# A nanobody against a DUF4333 domain

An asparagine stands on a helix of the target, a DUF4333 domain-containing protein from Nocardiaceae, flanked by two glutamates and an aspartate. The structures and binding outcomes described here were all computed, and none was measured.

Target sequence: MRARPVTPSTALTGGIAEIACENAIEDQLKAPSTADFPDTNSKRISGGAFDVRGIVDSENAFGGTVRNYFGCTVAPAGYDKHRVTVNELTNN

Starting nanobody: QVQLVESGGGLVQPGGSLRLSCAASGFTLSKYSRYWVRQAPGKGPEWLSHMSRYNGRTKYTDSVKGRFTISRDNAKNTLYLQMNSLKPDDTAVYYCVAMDGSGLPQSYWGQGTQVTVSS

This is the structural model for those sequences.
């Protein structure tokens, strides 16, 4: 086992949830290398999970900059793991 | 064999500096989201800094902004944490973490390096 003495439930914090959500958003973008996240925030919800919301700016297929709003649920999913569900990724 | 190894910890006086290294073997570190976490005695883990796998975009927790800098050397497959203006409250074991995927991501953790800030 490569995990440190940190359990999965104690390892999931708002900051980690925000990072996990942003990673999942980047995976869905046309040009993830152009992504910028000017505002990401998180709120603890039941079950040790987090509701993550924010804004991502990135390039569309035509080279223009698009602002999208995103939301994720990030939940503990066993030792050394968590599950990210992208609930929203829209330009309005 | 996948491995992350942290080094560069030690004893330092308040106000001092240290540079931590995290060398990866068995995989290409730059293809992963990378971050530093610390755990002080008797406390839960605290994330400190993150670097995006796509563009090297960085993010810091408020308690270390302006004092700590995450960086990388892709040719050496290594992540760094430059820690300046160290305080006794920075005493902890510091871990390098590589995060794979977005759905059910698995994290790879190093074994940790001890940093002690004391007179």
């Amino acid at each position: 086992m490569r995990a440190r003495p940190v359990t999965p439930s104690t390892a999931l914090t708002g900051g980690i949830a925000e990072i996990a959500c942003e990673n999942a958003i980047e995976d869905q973008l046309k040009a993830p290398s152009t992504a910028d996240f000017p505002d990401t925030n998180s709120k603890r919800i039941s079950g040790g999970a987090f509701d993550v919301r924010g804004i991502v700016d990135s390039e569309n297929a035509f080279g223009g900059t698009v602002r999208n709003y995103f939301g994720c649920t990030v939940a503990p999913a066993g030792y050394d793991k968590h599950r990210v569900t992208v609930n929203e990724l829209t330009n309005n | 064999q996948v491995q992350l190894v942290e080094s560069g910890g030690g004893l330092v006086q308040p106000g001092g500096s240290l540079r931590l290294s995290c060398a990866a073997s068995g995989f290409t570190l730059s293809k992963y989201s990378r971050y530093w976490v610390r755990q002080a005695p008797g406390k839960g883990p605290e994330w400190l800094s993150h670097m995006s796998r796509y563009n090297g975009r960085t993010k810091y927790t408020d308690s270390v902004k302006g004092r700590f800098t995450i960086s990388r050397d892709n040719a050496k497959n290594t992540l760094y944490l430059q820690m300046n203006s160290l305080k006794p409250d920075d005493t902890a074991v510091y871990y390098c973490v590589a995060m794979d995927g977005s759905g059910l991501p698995q994290s790879y953790w190093g074994q940790g390096t001890q940093v002690t800030v004391s007179s």

Residues are numbered sequentially along each chain, without an antibody numbering scheme. On the target, N23 and the acidic E22, E26 and D27 lay beside a nonpolar helical face (I16, I19, A20), with a strand (K81 to V84) nearby. The binder's CDR2 met the acids, its W47 and H50 lay against the nonpolar face, and its CDR3 followed the strand.

All mutations were in the binder. Each variant was made from, and compared with, the best design so far, called the parent sequence.

## CDR3 and the helical face

S107T and Y108G, in CDR3, left predicted affinity about unchanged. Y108 had rested on target R2 and S107 had grazed target D80, but neither replacement held a steady contact. The pose shifted, losing a backbone hydrogen bond between binder G103 and target V84 while gaining packing elsewhere. The starting design remained the parent.

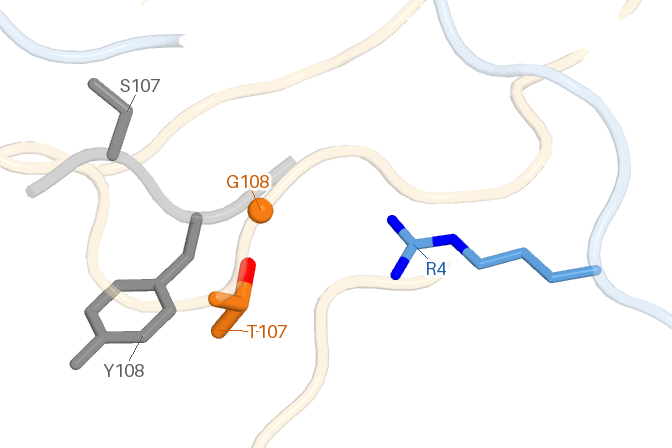
S107T and Y108G near target R4, with the old binder laid onto the new pose; old side chains are gray, new ones orange and target residues blue. These views use one predicted model apiece and draw its polar contacts as dashes; the text goes by what most predictions agree on, which may be fewer bonds.

Y35H (CDR1), N55F (CDR2) and M99H (CDR3) made a variant far less likely to bind, by the model. No reliable pose emerged. N55 had hydrogen-bonded to the backbone of target S33 and A35, which a phenylalanine side chain cannot do, and M99 had packed against target A20. Either loss could have contributed.

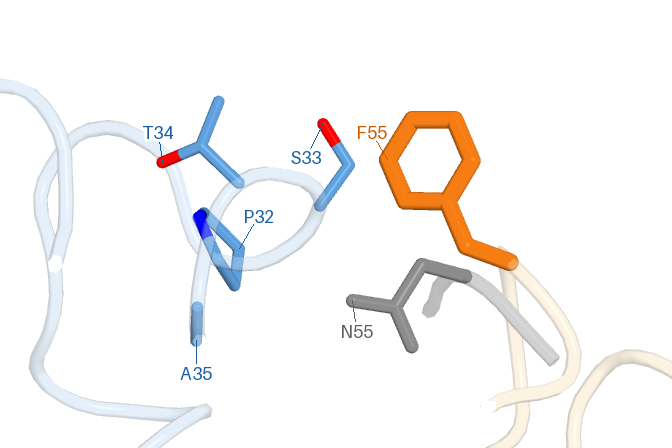
N55F beside target P32 to A35, with the variant laid onto the earlier design's pose.

With S33A alone, in CDR1, predicted affinity was higher. The serine had hydrogen-bonded to target N23, whereas alanine only brushed that residue and target I19. Perhaps a methyl group suited this nonpolar border better than a hydroxyl that had to shed water to bind. This variant became the parent sequence.

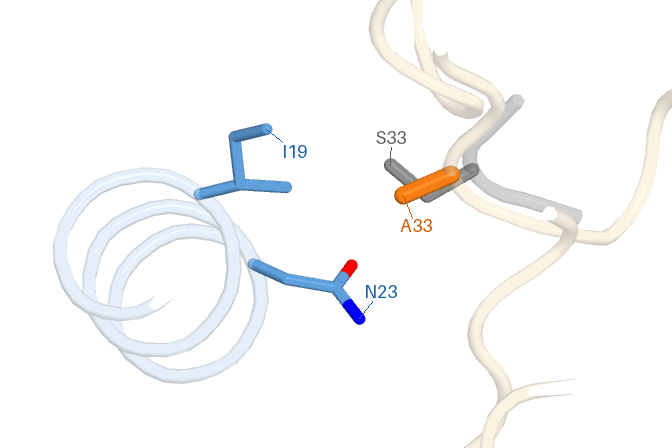
S33A beside target I19 and N23.

Y35F with L104G, in CDR3, was inferior by the score. Phenylalanine kept the tyrosine's contact with target I19 but not with I16. Glycine gave up the leucine's packing on target R83, and backbone hydrogen bonds to target D80, H82 and V84 disappeared. A more flexible CDR3 may have paired less well with the strand.

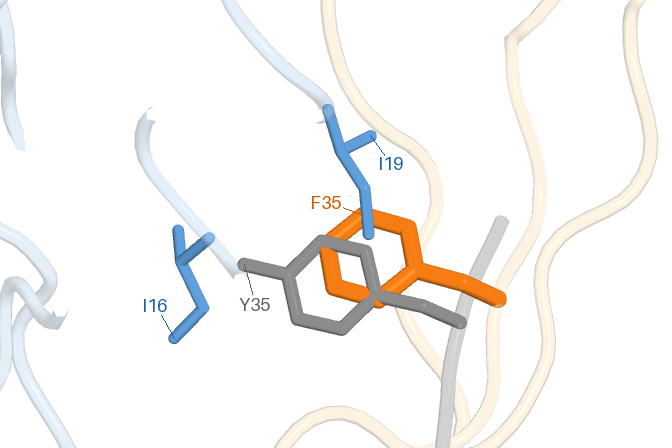
Y35F beside target I16 and I19.

S102W, in CDR3, lowered predicted affinity. Serine had lightly touched target D27 and V84; tryptophan found no stable partner, and neighboring G103 lost its backbone bond to target V84. The large ring probably disturbed the loop.

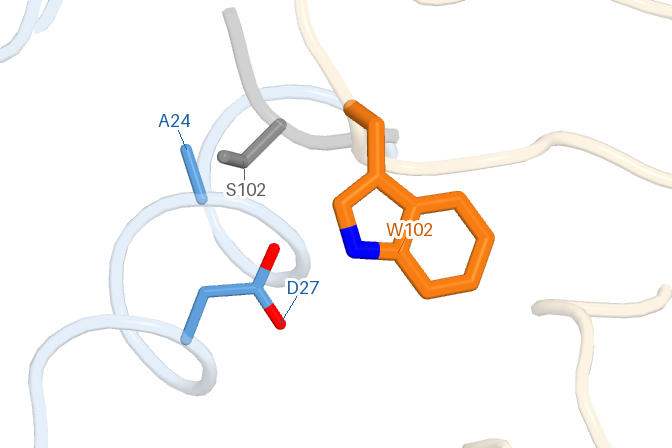
S102W near target A24 and D27.

## CDR2 and the acidic patch

R53Y in CDR2, with P105E and Q106E in CDR3, was far inferior by the score. Arginine had hydrogen-bonded to target N23 and formed a salt bridge with D27; tyrosine managed only a hydrogen bond to D27. Binder E105 gained a salt bridge to target R83 but lost the proline's packing on V84, while E106 still lay against target K81. Removing one positive charge and adding two negative ones plausibly suited this acidic site poorly.

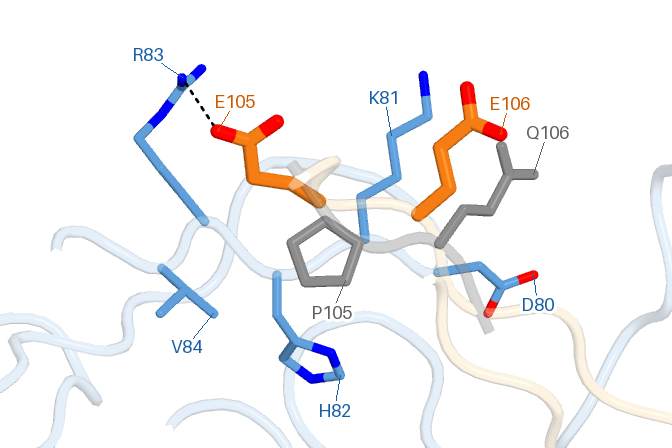
P105E and Q106E along target D80 to V84.

Predicted affinity was far lower with R53L and R57Q in CDR2 and S107Y in CDR3. The two arginines had formed salt bridges with target E22, E26 and D27. Leucine hardly reached the helix, and glutamine bonded to target D36 instead. Tyrosine traded a backbone bond to target D80 for packing on D80 and H82. The lost charge pairing seemed the likeliest cause.

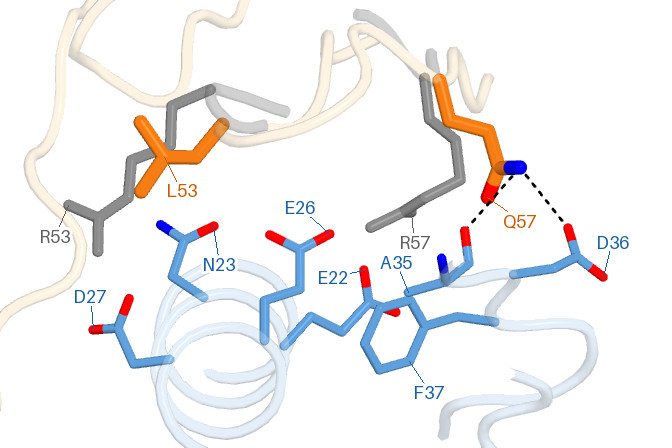
R57Q and R53L near target E22, N23, E26, D27 and A35 to F37.

K59G (CDR2), G101N and P105S (both CDR3) gave a variant about as likely to bind, by the model, so the parent stayed. The lysine's bonds to target E22 and F37 vanished, and serine kept the proline's contacts with target H82 but not V84. Asparagine added packing on target N23 and a hydrogen bond to D27, so gains and losses may have cancelled.

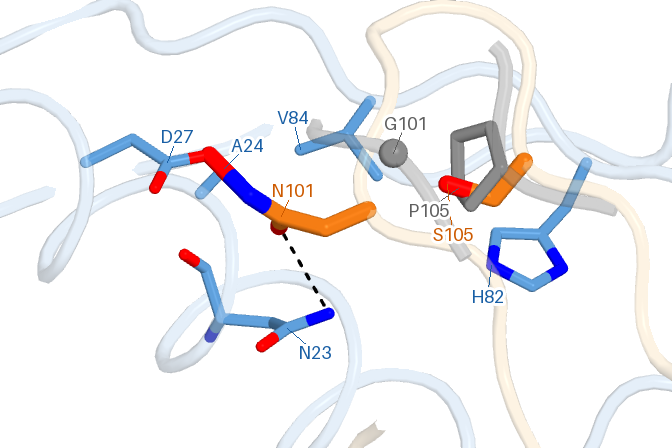
P105S and G101N near target N23, A24, D27, H82 and V84.

R53Y, R57V and S102Y together lowered predicted affinity sharply. The model could not place this binder with confidence. Both arginines facing the target's acids were again gone, and position 102 again carried a large ring, so the effects could not be separated.

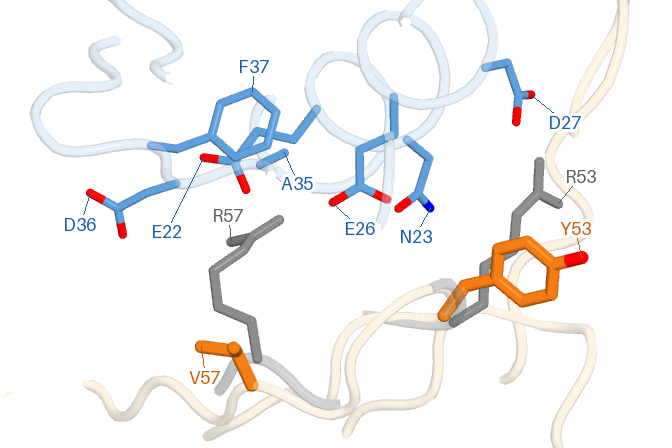
R57V and R53Y near target E22, N23, E26, D27 and A35 to F37.

## Around the target's N23

D100K, in CDR3, was level with the parent by the score and was not kept. Aspartate had only skimmed target N23, and lysine made no lasting contact, although the backbone of binder G101 gained a bond to N23. Positive charge apparently offered little without an acid to pair with.

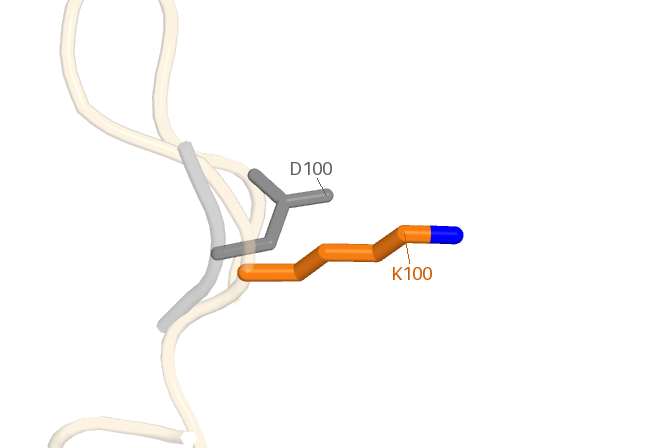
D100K, with no target residue close enough to be drawn.

Predicted affinity also held steady with A33P and Y35N in CDR1 and Q106G in CDR3, and the parent stood. Proline packed on target N23, but asparagine lost most of the tyrosine's contact with target I16 and I19, and glycine left target K81. Two backbone bonds to the strand also went. The contacts did not explain why so much loss cost so little.

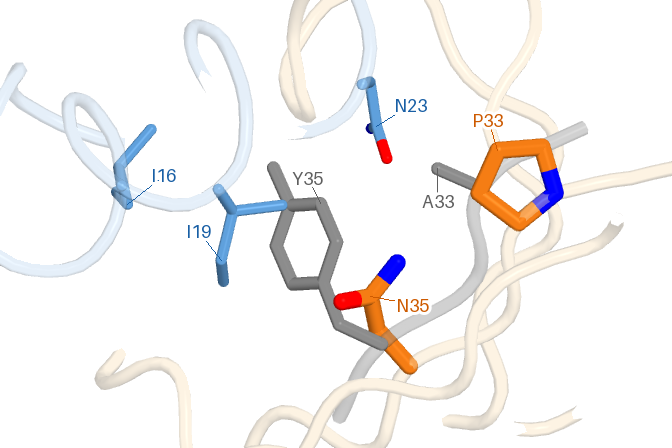
Y35N and A33P beside target I16, I19 and N23.

Y54L (CDR2) with Q106K (CDR3) matched the parent by the score without replacing it. Leucine preserved the tyrosine's packing on target E26 and P32 but not its hydrogen bond to D27. Lysine touched target D80 as well as K81, and binder R53 gained a salt bridge to target E26. Packing may have been the main job of position 54.

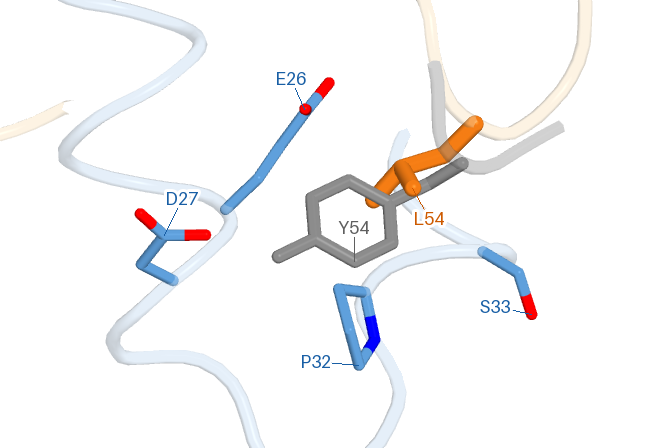
Y54L near target E26, D27, P32 and S33.

S52A, R53G and N55R, all in CDR2, left the nanobody much less likely to bind, by the model. Its pose was uncertain. The original side chains had bonded to target E26, to N23 and D27, and to the backbone of S33 and A35, respectively. A new arginine at 55 evidently could not make up for these losses.

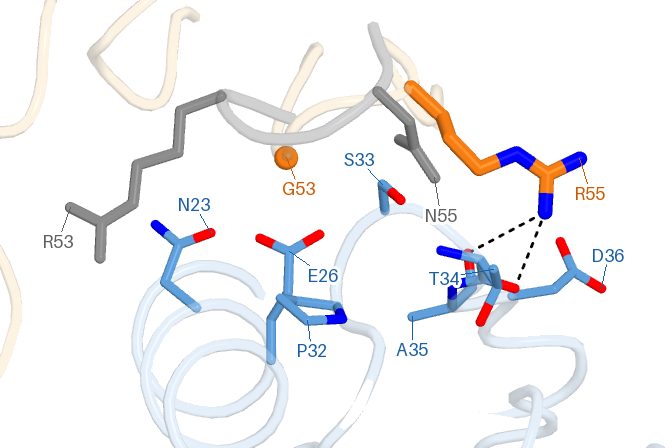
N55R and R53G near target N23, E26 and P32 to D36.

For S52Q with Y54K, predicted affinity was lower. Glutamine bonded to target E22 where serine had bonded to E26, and binder R57 lost its salt bridge to E22. Lysine made only glancing contact with target P32 and S33. Unlike leucine, it did not preserve the tyrosine's packing, which may have mattered more than its charge.

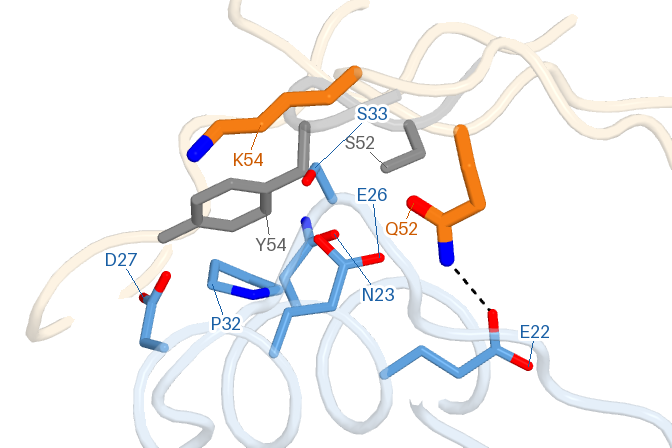
Y54K and S52Q near target E22, N23, E26, D27, P32 and S33.

## The strand and the helix beside it

G103E and P105F, in CDR3, were together superior by the score. Both positions kept their backbone bonds, to target V84 and H82 respectively. Phenylalanine retained the proline's packing on those residues and also reached target A20 and V74. Filling this nonpolar space between helix and strand was a plausible explanation, though neither mutation was tested alone. The pair was carried forward.

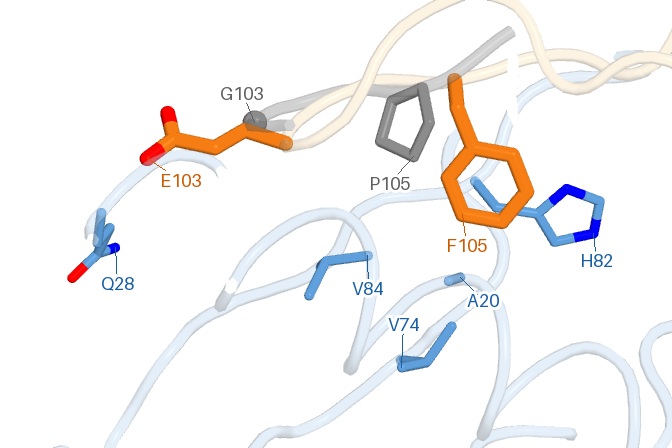
P105F and G103E near target A20, Q28, V74, H82 and V84.

H50K (CDR2) with Y108L (CDR3) was less likely to bind, by the model. Lysine kept the histidine's packing on target I19 and added bonds to target E22 and N23, but binder R57 and R53 lost their own bonds to those residues. It may simply have competed with its neighbors. Leucine also lost the tyrosine's contact with target A3.

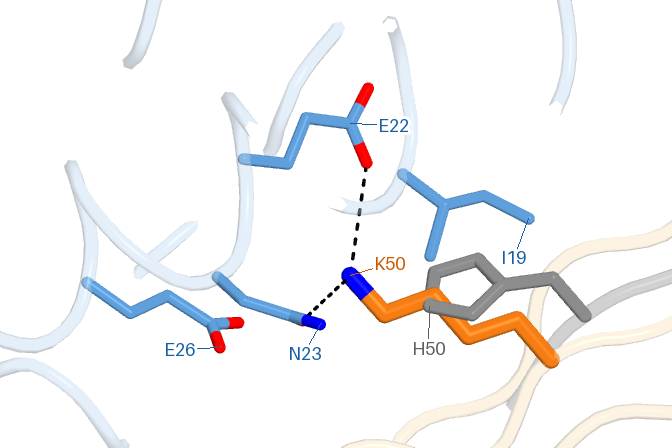
H50K near target I19, E22, N23 and E26.

S52R and G56D in CDR2, with D100P in CDR3, raised predicted affinity. Where serine had made one hydrogen bond to target E26, arginine bridged both E22 and E26 and packed on target F37, while binder R57 moved over to target D36. Position 56 had no steady contact before or after, and position 100 gained a backbone bond to target N23. Broader charge pairing or a stiffer CDR3 could have helped, and all three mutations entered the parent sequence.

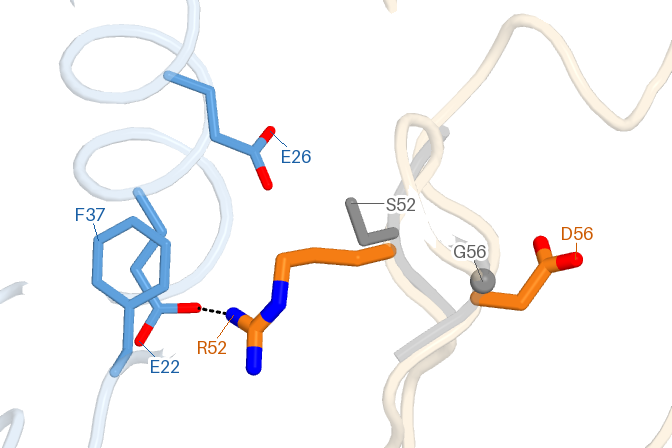
S52R and G56D near target E22, E26 and F37.

Y35F with S102G made a variant more likely to bind, by the model, and both were kept. This time phenylalanine packed on both target I16 and I19, as tyrosine had. Serine had just grazed target V84, whereas the glycine backbone bonded to target D27, perhaps because the loop could settle closer. Binder W109 also gained packing on target I16. This result suggested that L104G had been the costlier partner in the earlier Y35F variant.

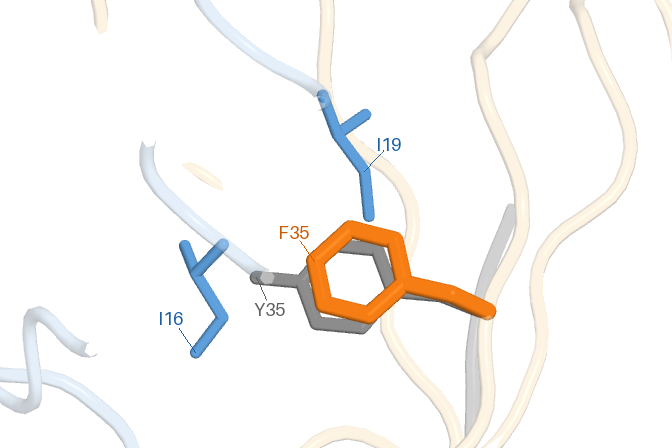
Y35F against target I16 and I19.

S107E, in CDR3, was inferior by the score and was dropped. Serine had scarcely met target D80, while glutamate packed on target P8 and hydrogen-bonded to H82. Binder P45 lost contact with target T13. The contacts gave no clear explanation, though partly burying a charge may have been costly.

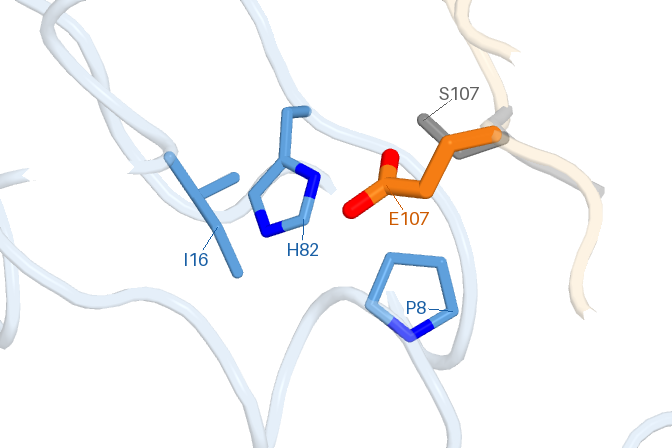
S107E near target P8, I16 and H82.

## The whole interface

The best design carried S33A, Y35F, S52R, G56D, D100P, S102G, G103E and P105F. Its predicted affinity was far higher than at the start, and its interface was modelled with confidence.

Final nanobody: QVQLVESGGGLVQPGGSLRLSCAASGFTLSKYARFWVRQAPGKGPEWLSHMRRYNDRTKYTDSVKGRFTISRDNAKNTLYLQMNSLKPDDTAVYYCVAMPGGELFQSYWGQGTQVTVSS

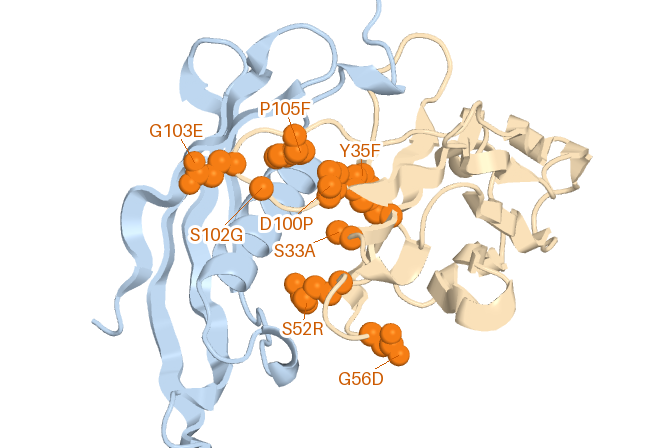
The final complex, with the target pale blue, the binder pale orange and side chains that differ from the start as orange spheres.

The predictions favored positive side chains placed directly against the target's acids: binder R52 and K59 at E22, R53 at E26 and D27, and R57 at D36. Binder N55 bonded to the adjoining loop backbone, and position 54 suited tyrosine or leucine against target P32. Every variant lacking R53 or N55 fared far worse, although each carried other mutations too.

On the nonpolar face, the model favored alanine at binder position 33, with F35, W47, H50 and M99 covering target I16, I19 and A20. Along the strand, it favored a CDR3 paired by its backbone to target H82 and V84, with leucine at 104, an aromatic ring at 105 and a small residue at 102.

The predictions argued against bulk at binder position 102, glutamate at 107 and removing the CDR2 arginines. They also gave no reward for lysine at 50, 54 or 100, which suggested that this target wants positive charge only where it can pair with an acid without displacing another contact.